Client: The target is a Mga helix-turn-helix domain-containing protein from Vibrionaceae: MHPNNKQLKLILEHLFKREEQRQLVEAVLSNKVSSVYEAEKRFGISPNTGTRHIKKYESHIEYLKSIGLKL

The starting design is a 77-residue minibinder: SPMTVKEAVAMMARIWREKKEENGEDPPMEDVVSALKELFRKKGGITDPDELNDIALLGILRFIDLLEEEEEEEEEN

Predicted starting complex, target first:
């Protein structure tokens, strides 16, 4: 599931209002952190919130694919 | 380009409304996306499938924002 960098930035800006939320999702997707917990600590995100951001992103990607977009 | 984004959103909203009026119900969004790509291909001269895909992505993301804003207004009572 690999949107290109341009697409990824557009999708993250749409889904997440705060930069740290976008940074968390990007770091997890690119394997720059070993866990969502590590990403929460690194980017100052409340505990147990990072997993919801990842699920939100993944659900949105599946929706965009389902309506004919190539990601 | 900012003009392409505004065009994509405006065209998507028009296509959506036209299809809803024809069918009496919300259209499948795949049909709206396809119609948008076709319009930009024929009238915009854009033949690169990846460019058409990017235009559609921009349009749908902004169109979803507009639909969500309308839902919030309806629920403010």

How does it sit?

Consultant: Every structure and binding outcome here is computed, and nothing is measured. The binder's second helix rests Met29, Glu30 and Val33 against target Ile67. Its third helix lays Leu57, Leu58 and Leu61 across a largely hydrophobic patch that includes target Leu10, Ile11, Leu64 and Leu69. Binder Lys37 and Asn53 hydrogen-bond to the backbone of the target's terminal loop.

Client: What does the first round's edit, leucine 39 to isoleucine, do?

Consultant: Binder Leu39, in helix 2, has no stable target contact. Predicted affinity is essentially unchanged, so the starting design remains the current lead. Isoleucine makes no lasting contact either, and probably serves the fold similarly.

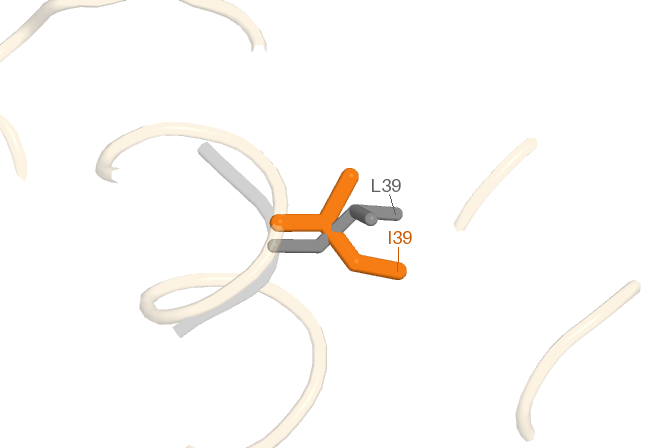
Leucine 39 to isoleucine, with the old side chain gray and the new orange; target residues, blue in close-ups, are too distant to appear. The close-ups each come from a single predicted structure, whose polar contacts are dashed; a bond that most other predictions lack is treated as absent in the text.

Client: And leucine 57 to arginine?

Consultant: Binder Leu57 nestles against target Gln7, Leu64 and Leu69. Predicted affinity falls sharply, and no reliable bound arrangement emerges. A long, charged side chain probably cannot settle among those leucines.

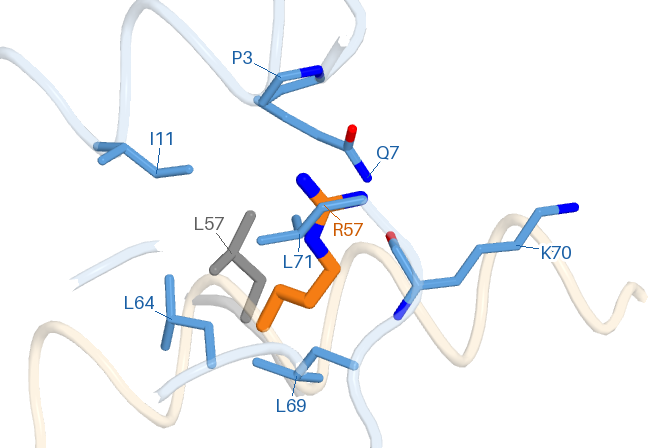
Leucine 57 to arginine, overlaid on the earlier pose near target Gln7, Ile11, Leu64 and Leu69.

Client: What about leucine 57 to threonine?

Consultant: The same contacts are at stake. This variant is predicted to bind about as tightly, and the lead stays. Threonine keeps only target Leu69, which binder Val33 now also reaches, while binder Ile60 loses target Ile67. A small, uncharged residue seems tolerable, perhaps because the neighboring packing adjusts.

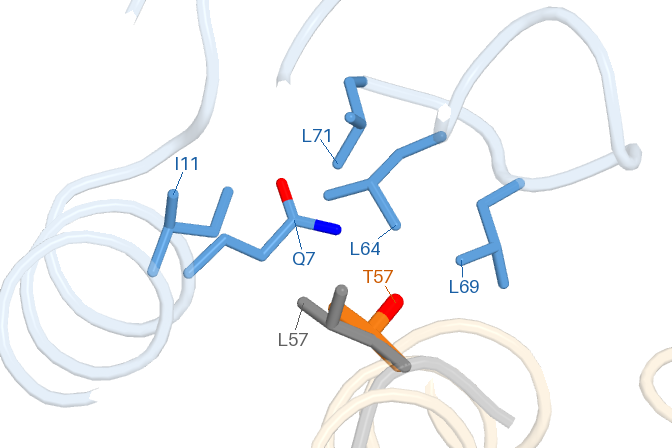
Leucine 57 to threonine, beside target Gln7, Leu64 and Leu69.

Client: How about asparagine 53 to leucine with leucine 57 to glutamine?

Consultant: Binder Asn53 lies against target Lys70 and hydrogen-bonds to its backbone, one helical turn from Leu57 and its hydrophobic patch. The pair is predicted to weaken binding greatly, leaving the binder's placement uncertain. Leucine's side chain cannot form that bond, and glutamine brings an amide into greasy surroundings, so either could be responsible.

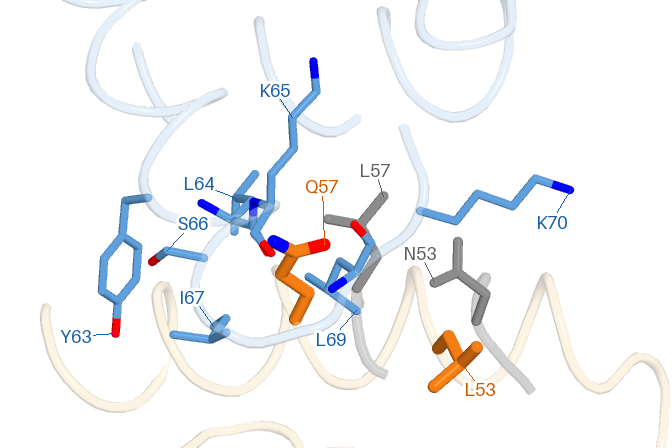
Asparagine 53 to leucine and leucine 57 to glutamine, overlaid on the earlier pose near target Leu64, Leu69 and Lys70.

Client: And asparagine 53 to serine alone?

Consultant: That isolates the residue holding target Lys70. Predicted affinity decreases steeply, with no dependable docking. Serine can hydrogen-bond, but is probably too short to reach the same backbone.

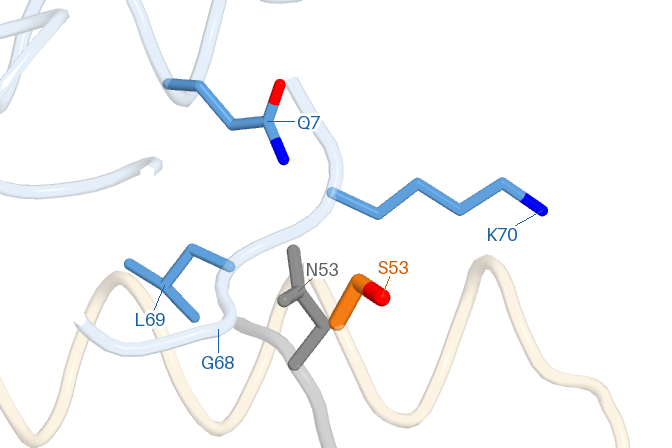
Asparagine 53 to serine, near target Gly68, Leu69 and Lys70.

Client: What happens with valine 33 to tyrosine?

Consultant: Binder Val33 touches target Ile67. The variant is predicted to bind far more weakly, and its position is unresolved. The bulky ring likely crowds the place where the target's helix gives way to its loop.

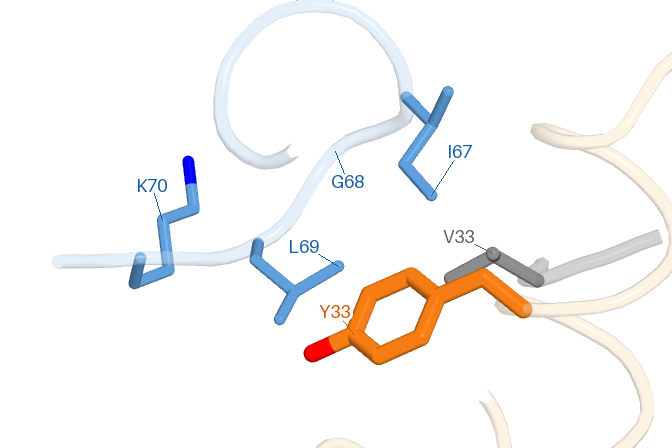
Valine 33 to tyrosine, beside target Ile67, Gly68 and Leu69.

Client: The next round combines glutamate 30 to lysine, glutamate 38 to serine, isoleucine 60 to phenylalanine and isoleucine 64 to histidine. What follows?

Consultant: Binder Glu30 and Ile60 touch target Ile67, Ile64 meets target His14, and Glu38 has no regular target partner. Predicted affinity rises, and all four edits enter the current lead. Lys30 retains target Ile67, Ser38 stays uninvolved, and His64 adds a hydrogen bond to target His14. Phe60 spreads across target Tyr63, Leu64 and Ile67. That broader hydrophobic coverage is a plausible contributor, but no edit is isolated.

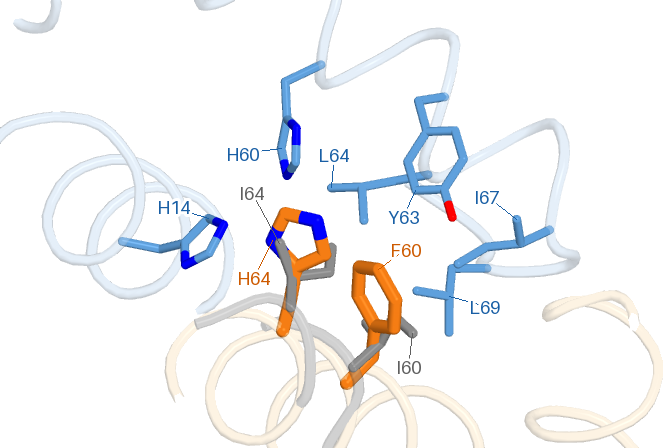
Isoleucine 60 to phenylalanine and isoleucine 64 to histidine, with target His14, Tyr63, Leu64 and Ile67.

Client: What about leucine 61 to alanine?

Consultant: Binder Leu61 covers target Leu10, Ile11 and His14, and its backbone hydrogen-bonds to that histidine. The edit is predicted to weaken binding severely. Alanine merely grazes target His14, and its lone methyl group probably leaves the hydrophobic patch unfilled.

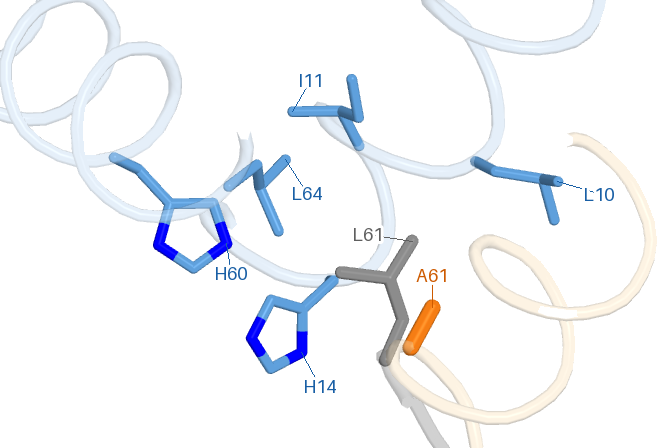
Leucine 61 to alanine, facing target Leu10, Ile11 and His14.

Client: And lysine 30 to leucine, valine 33 to leucine, aspartate 50 to arginine and leucine 58 to tryptophan?

Consultant: Binder Lys30 and Val33 meet target Ile67, Asp50 forms a salt bridge with target Lys70, and Leu58 touches target Leu10. Predicted affinity decreases, so the lead stands. Both new leucines keep target Ile67, and Leu33 adds target Leu69. However, Arg50 and Trp58 hold no steady contact, and binder Lys37 loses its bond to target Gly68. Those losses, including a charge reversal opposite a lysine, may outweigh the added packing.

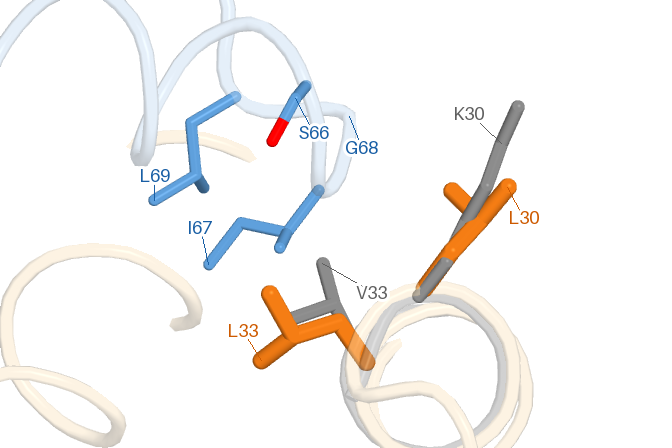
Lysine 30 to leucine and valine 33 to leucine, near target Ile67, Gly68 and Leu69.

Client: What does methionine 12 to threonine do?

Consultant: Binder Met12, in helix 1, has no persistent target contact. The variant is predicted to bind more tightly and becomes the current lead. Thr12 also stays off the target, but binder Asp54 gains a hydrogen bond to target Gln7, and Leu57 reaches target Ile11. A subtle shift of the helices is possible, though no direct contact explains it.

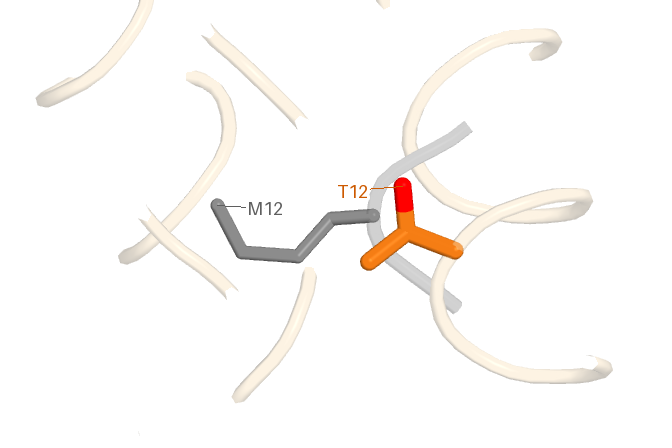
Methionine 12 to threonine, with no target residue close enough to show.

Client: How about methionine 29 to valine, asparagine 53 to aspartate, leucine 57 to glutamine and leucine 61 to threonine?

Consultant: Binder Met29 touches target Ile67, Asn53 holds target Lys70, and the two leucines span target Gln7, Leu10, Ile11, His14 and Leu69. Predicted affinity falls a long way, and no trustworthy complex emerges. Making both leucines polar while removing asparagine's hydrogen-bond donor probably undermines several anchors at once.

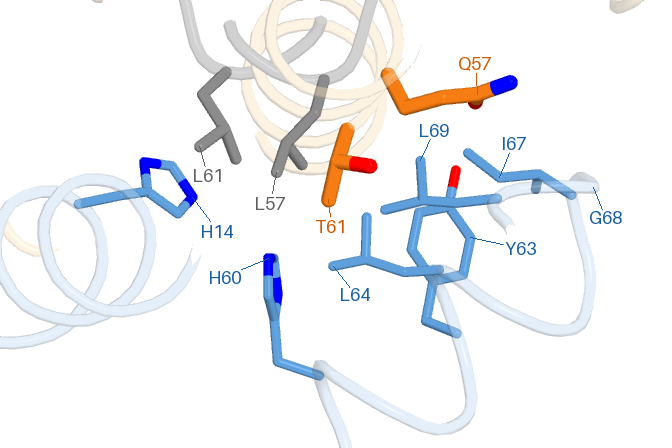
Leucine 57 to glutamine and leucine 61 to threonine, with target His14, Leu64 and Leu69.

Client: And asparagine 53 to threonine with leucine 61 to isoleucine?

Consultant: Binder Asn53 bonds to target Lys70, while Leu61 covers target Leu10, Ile11 and His14. This design is predicted to bind much more weakly, without a settled position. Both replacements branch close to the backbone, which may spoil reach and fit, though their effects cannot be separated.

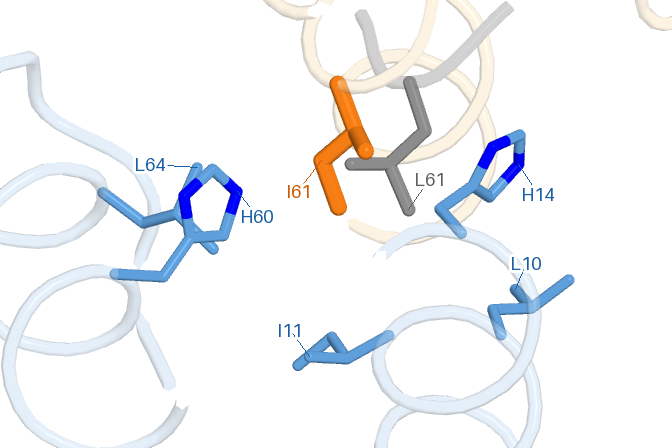
Leucine 61 to isoleucine, near target Leu10, Ile11 and His14.

Client: What about aspartate 65 to proline?

Consultant: Binder Asp65, in helix 3, hydrogen-bonds to target His14. Predicted affinity holds roughly level, and the lead is unchanged. Proline leans against that histidine instead, suggesting the hydrogen bond is dispensable. Proline often disrupts helices, but shows no clear cost here.

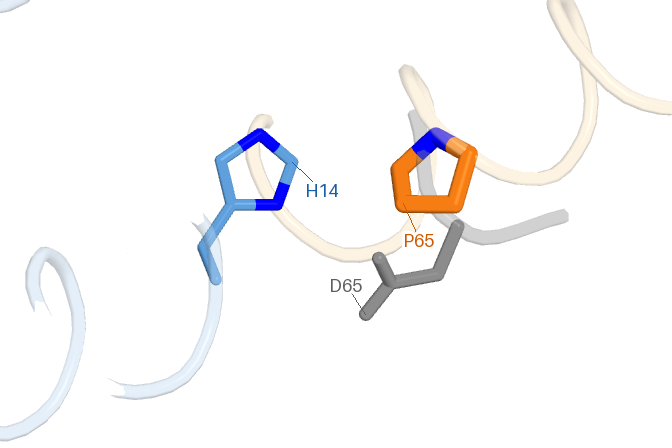
Aspartate 65 to proline, beside target His14.

Client: And histidine 64 to isoleucine with glutamate 76 to alanine?

Consultant: In the current lead, binder His64 only brushes target His14 and Tyr63, while Glu76, near the chain's end, has no stable target contact. Predicted affinity increases, and both edits carry forward. The restored Ile64 sits against target His14, and Ala76 stays clear. Firmer packing may help, as may removing a charge from the binder's acidic tail.

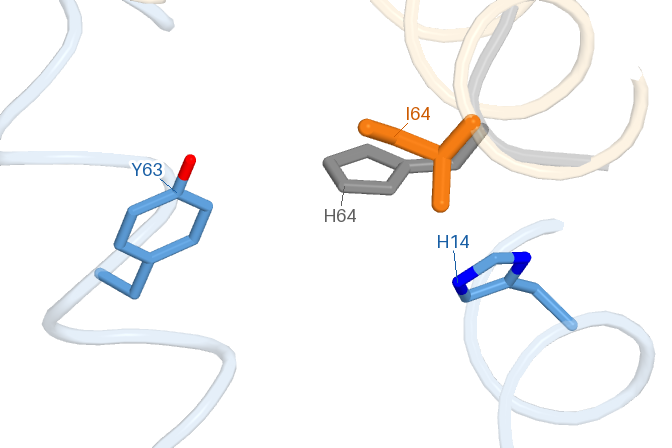
Histidine 64 to isoleucine, with target His14 and Tyr63.

Client: What comes of tryptophan 16 to tyrosine, glutamate 18 to arginine, isoleucine 55 to alanine and glutamate 69 to alanine?

Consultant: None of these binder residues, in helices 1 and 3, consistently meets the target. Predicted affinity scarcely moves, so the edits are not kept. The replacements also stay outside the interface, which probably explains the tolerance, although binder Leu57 loses touch with target Leu64.

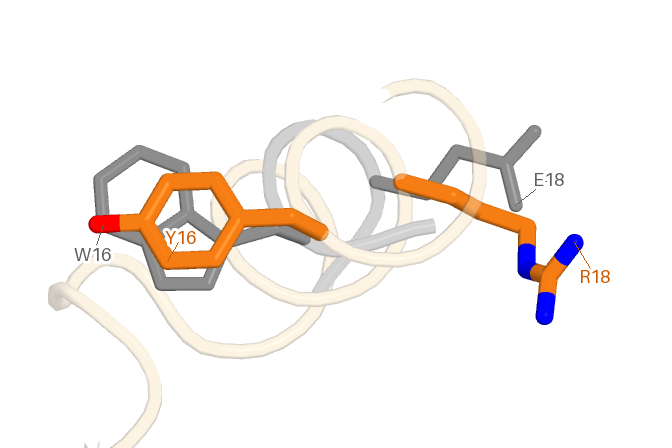
Tryptophan 16 to tyrosine and glutamate 18 to arginine, with no target residue near enough to draw.

Client: And lysine 30 to methionine, asparagine 53 to serine, alanine 56 to glutamate and aspartate 65 to proline?

Consultant: Binder Lys30 meets target Ile67, Ala56 skims target Leu69, and Asn53 and Asp65 bond to target Lys70 and His14, respectively. The combination is predicted to weaken binding drastically, with no convincing placement. Ser53 could suffice, given its earlier effect alone, and Glu56 may add an unwelcome charge beside a leucine.

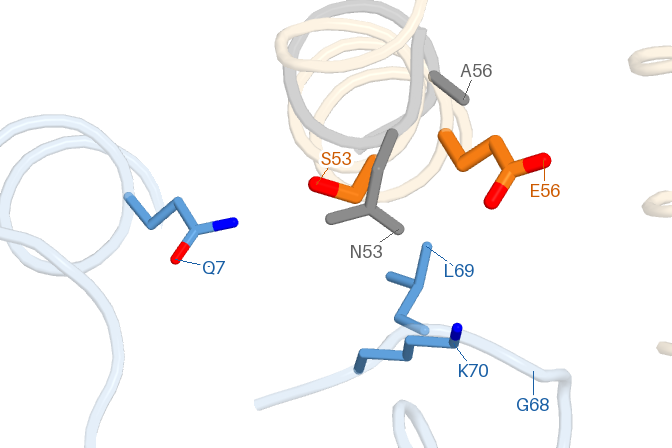
Asparagine 53 to serine and alanine 56 to glutamate, near target Gln7, Leu69 and Lys70.

Client: How about valine 33 to phenylalanine, alanine 56 to asparagine, leucine 57 to glutamine and aspartate 65 to glutamine?

Consultant: Binder Val33, Ala56 and Leu57 surround target Leu69, with Val33 also on target Ile67 and Leu57 on target Gln7, Ile11 and Leu64. Asp65 bonds to target His14. Predicted affinity decreases greatly, and the bound geometry is uncertain. Phenylalanine may crowd the site, as tyrosine seems to. Gln57 is also suspect, but never appears alone.

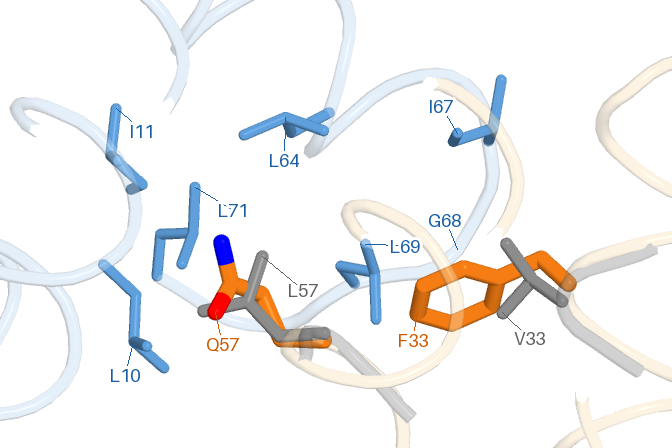
Valine 33 to phenylalanine and leucine 57 to glutamine, overlaid on the earlier pose near target Ile11, Leu64, Ile67 and Leu69.

Client: And lysine 37 to phenylalanine?

Consultant: Binder Lys37 hydrogen-bonds to the backbone of target Gly68. The variant is predicted to bind more weakly and is not kept. Phenylalanine makes only glancing contact with target Gly68 and Leu69, and binder Leu57 loses target Leu64. The ring cannot donate that hydrogen bond, which likely accounts for the loss.

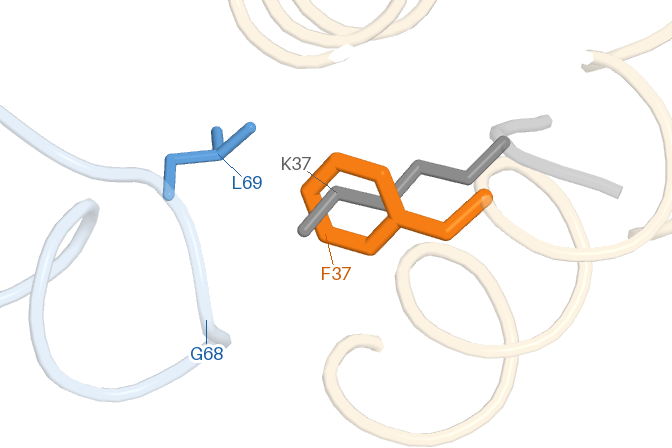
Lysine 37 to phenylalanine, beside target Gly68 and Leu69.

Client: Which design comes out best overall?

Consultant: The lead from round 14, which is predicted to bind far more tightly than the start and has a confidently modelled interface. It carries Thr12, Lys30, Ser38, Phe60 and Ala76, with position 64 back to isoleucine: SPMTVKEAVAMTARIWREKKEENGEDPPMKDVVSALKSLFRKKGGITDPDELNDIALLGFLRFIDLLEEEEEEEEAN

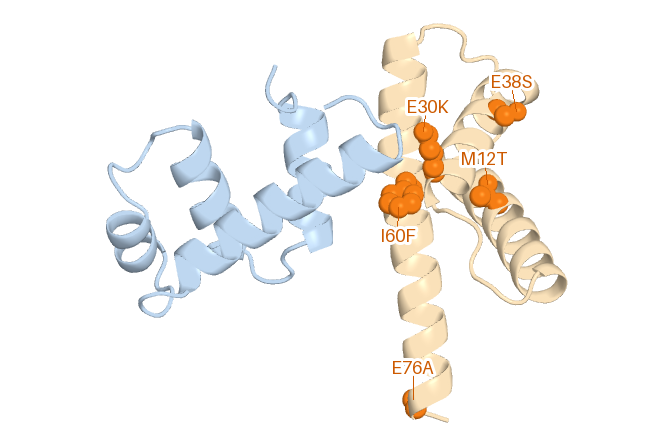
The final complex, with the target pale blue, the binder pale orange and side chains that differ from the start as orange spheres.

Client: So what does this target want from a binder?

Consultant: The predictions favor a hydrophobic face on helix 3, bordered by hydrogen-bond donors that reach the target's loop backbone. Single edits point most clearly to binder Leu61 over target Leu10 and His14, Asn53 at target Lys70, and Lys37 at target Gly68. Binder position 57 accepts leucine or threonine, and compact valine suits position 33 beside target Ile67. Binder Phe60 and Ile64 extend the packing, though each is supported only by combined edits.

The predictions disfavor arginine at binder position 57, a large ring at 33, shrinking Leu61 to alanine, and giving up the donors at 37 or 53. Position 65 and most tested positions outside the interface appear forgiving, although Thr12 shows that an edit away from the target can still raise predicted affinity.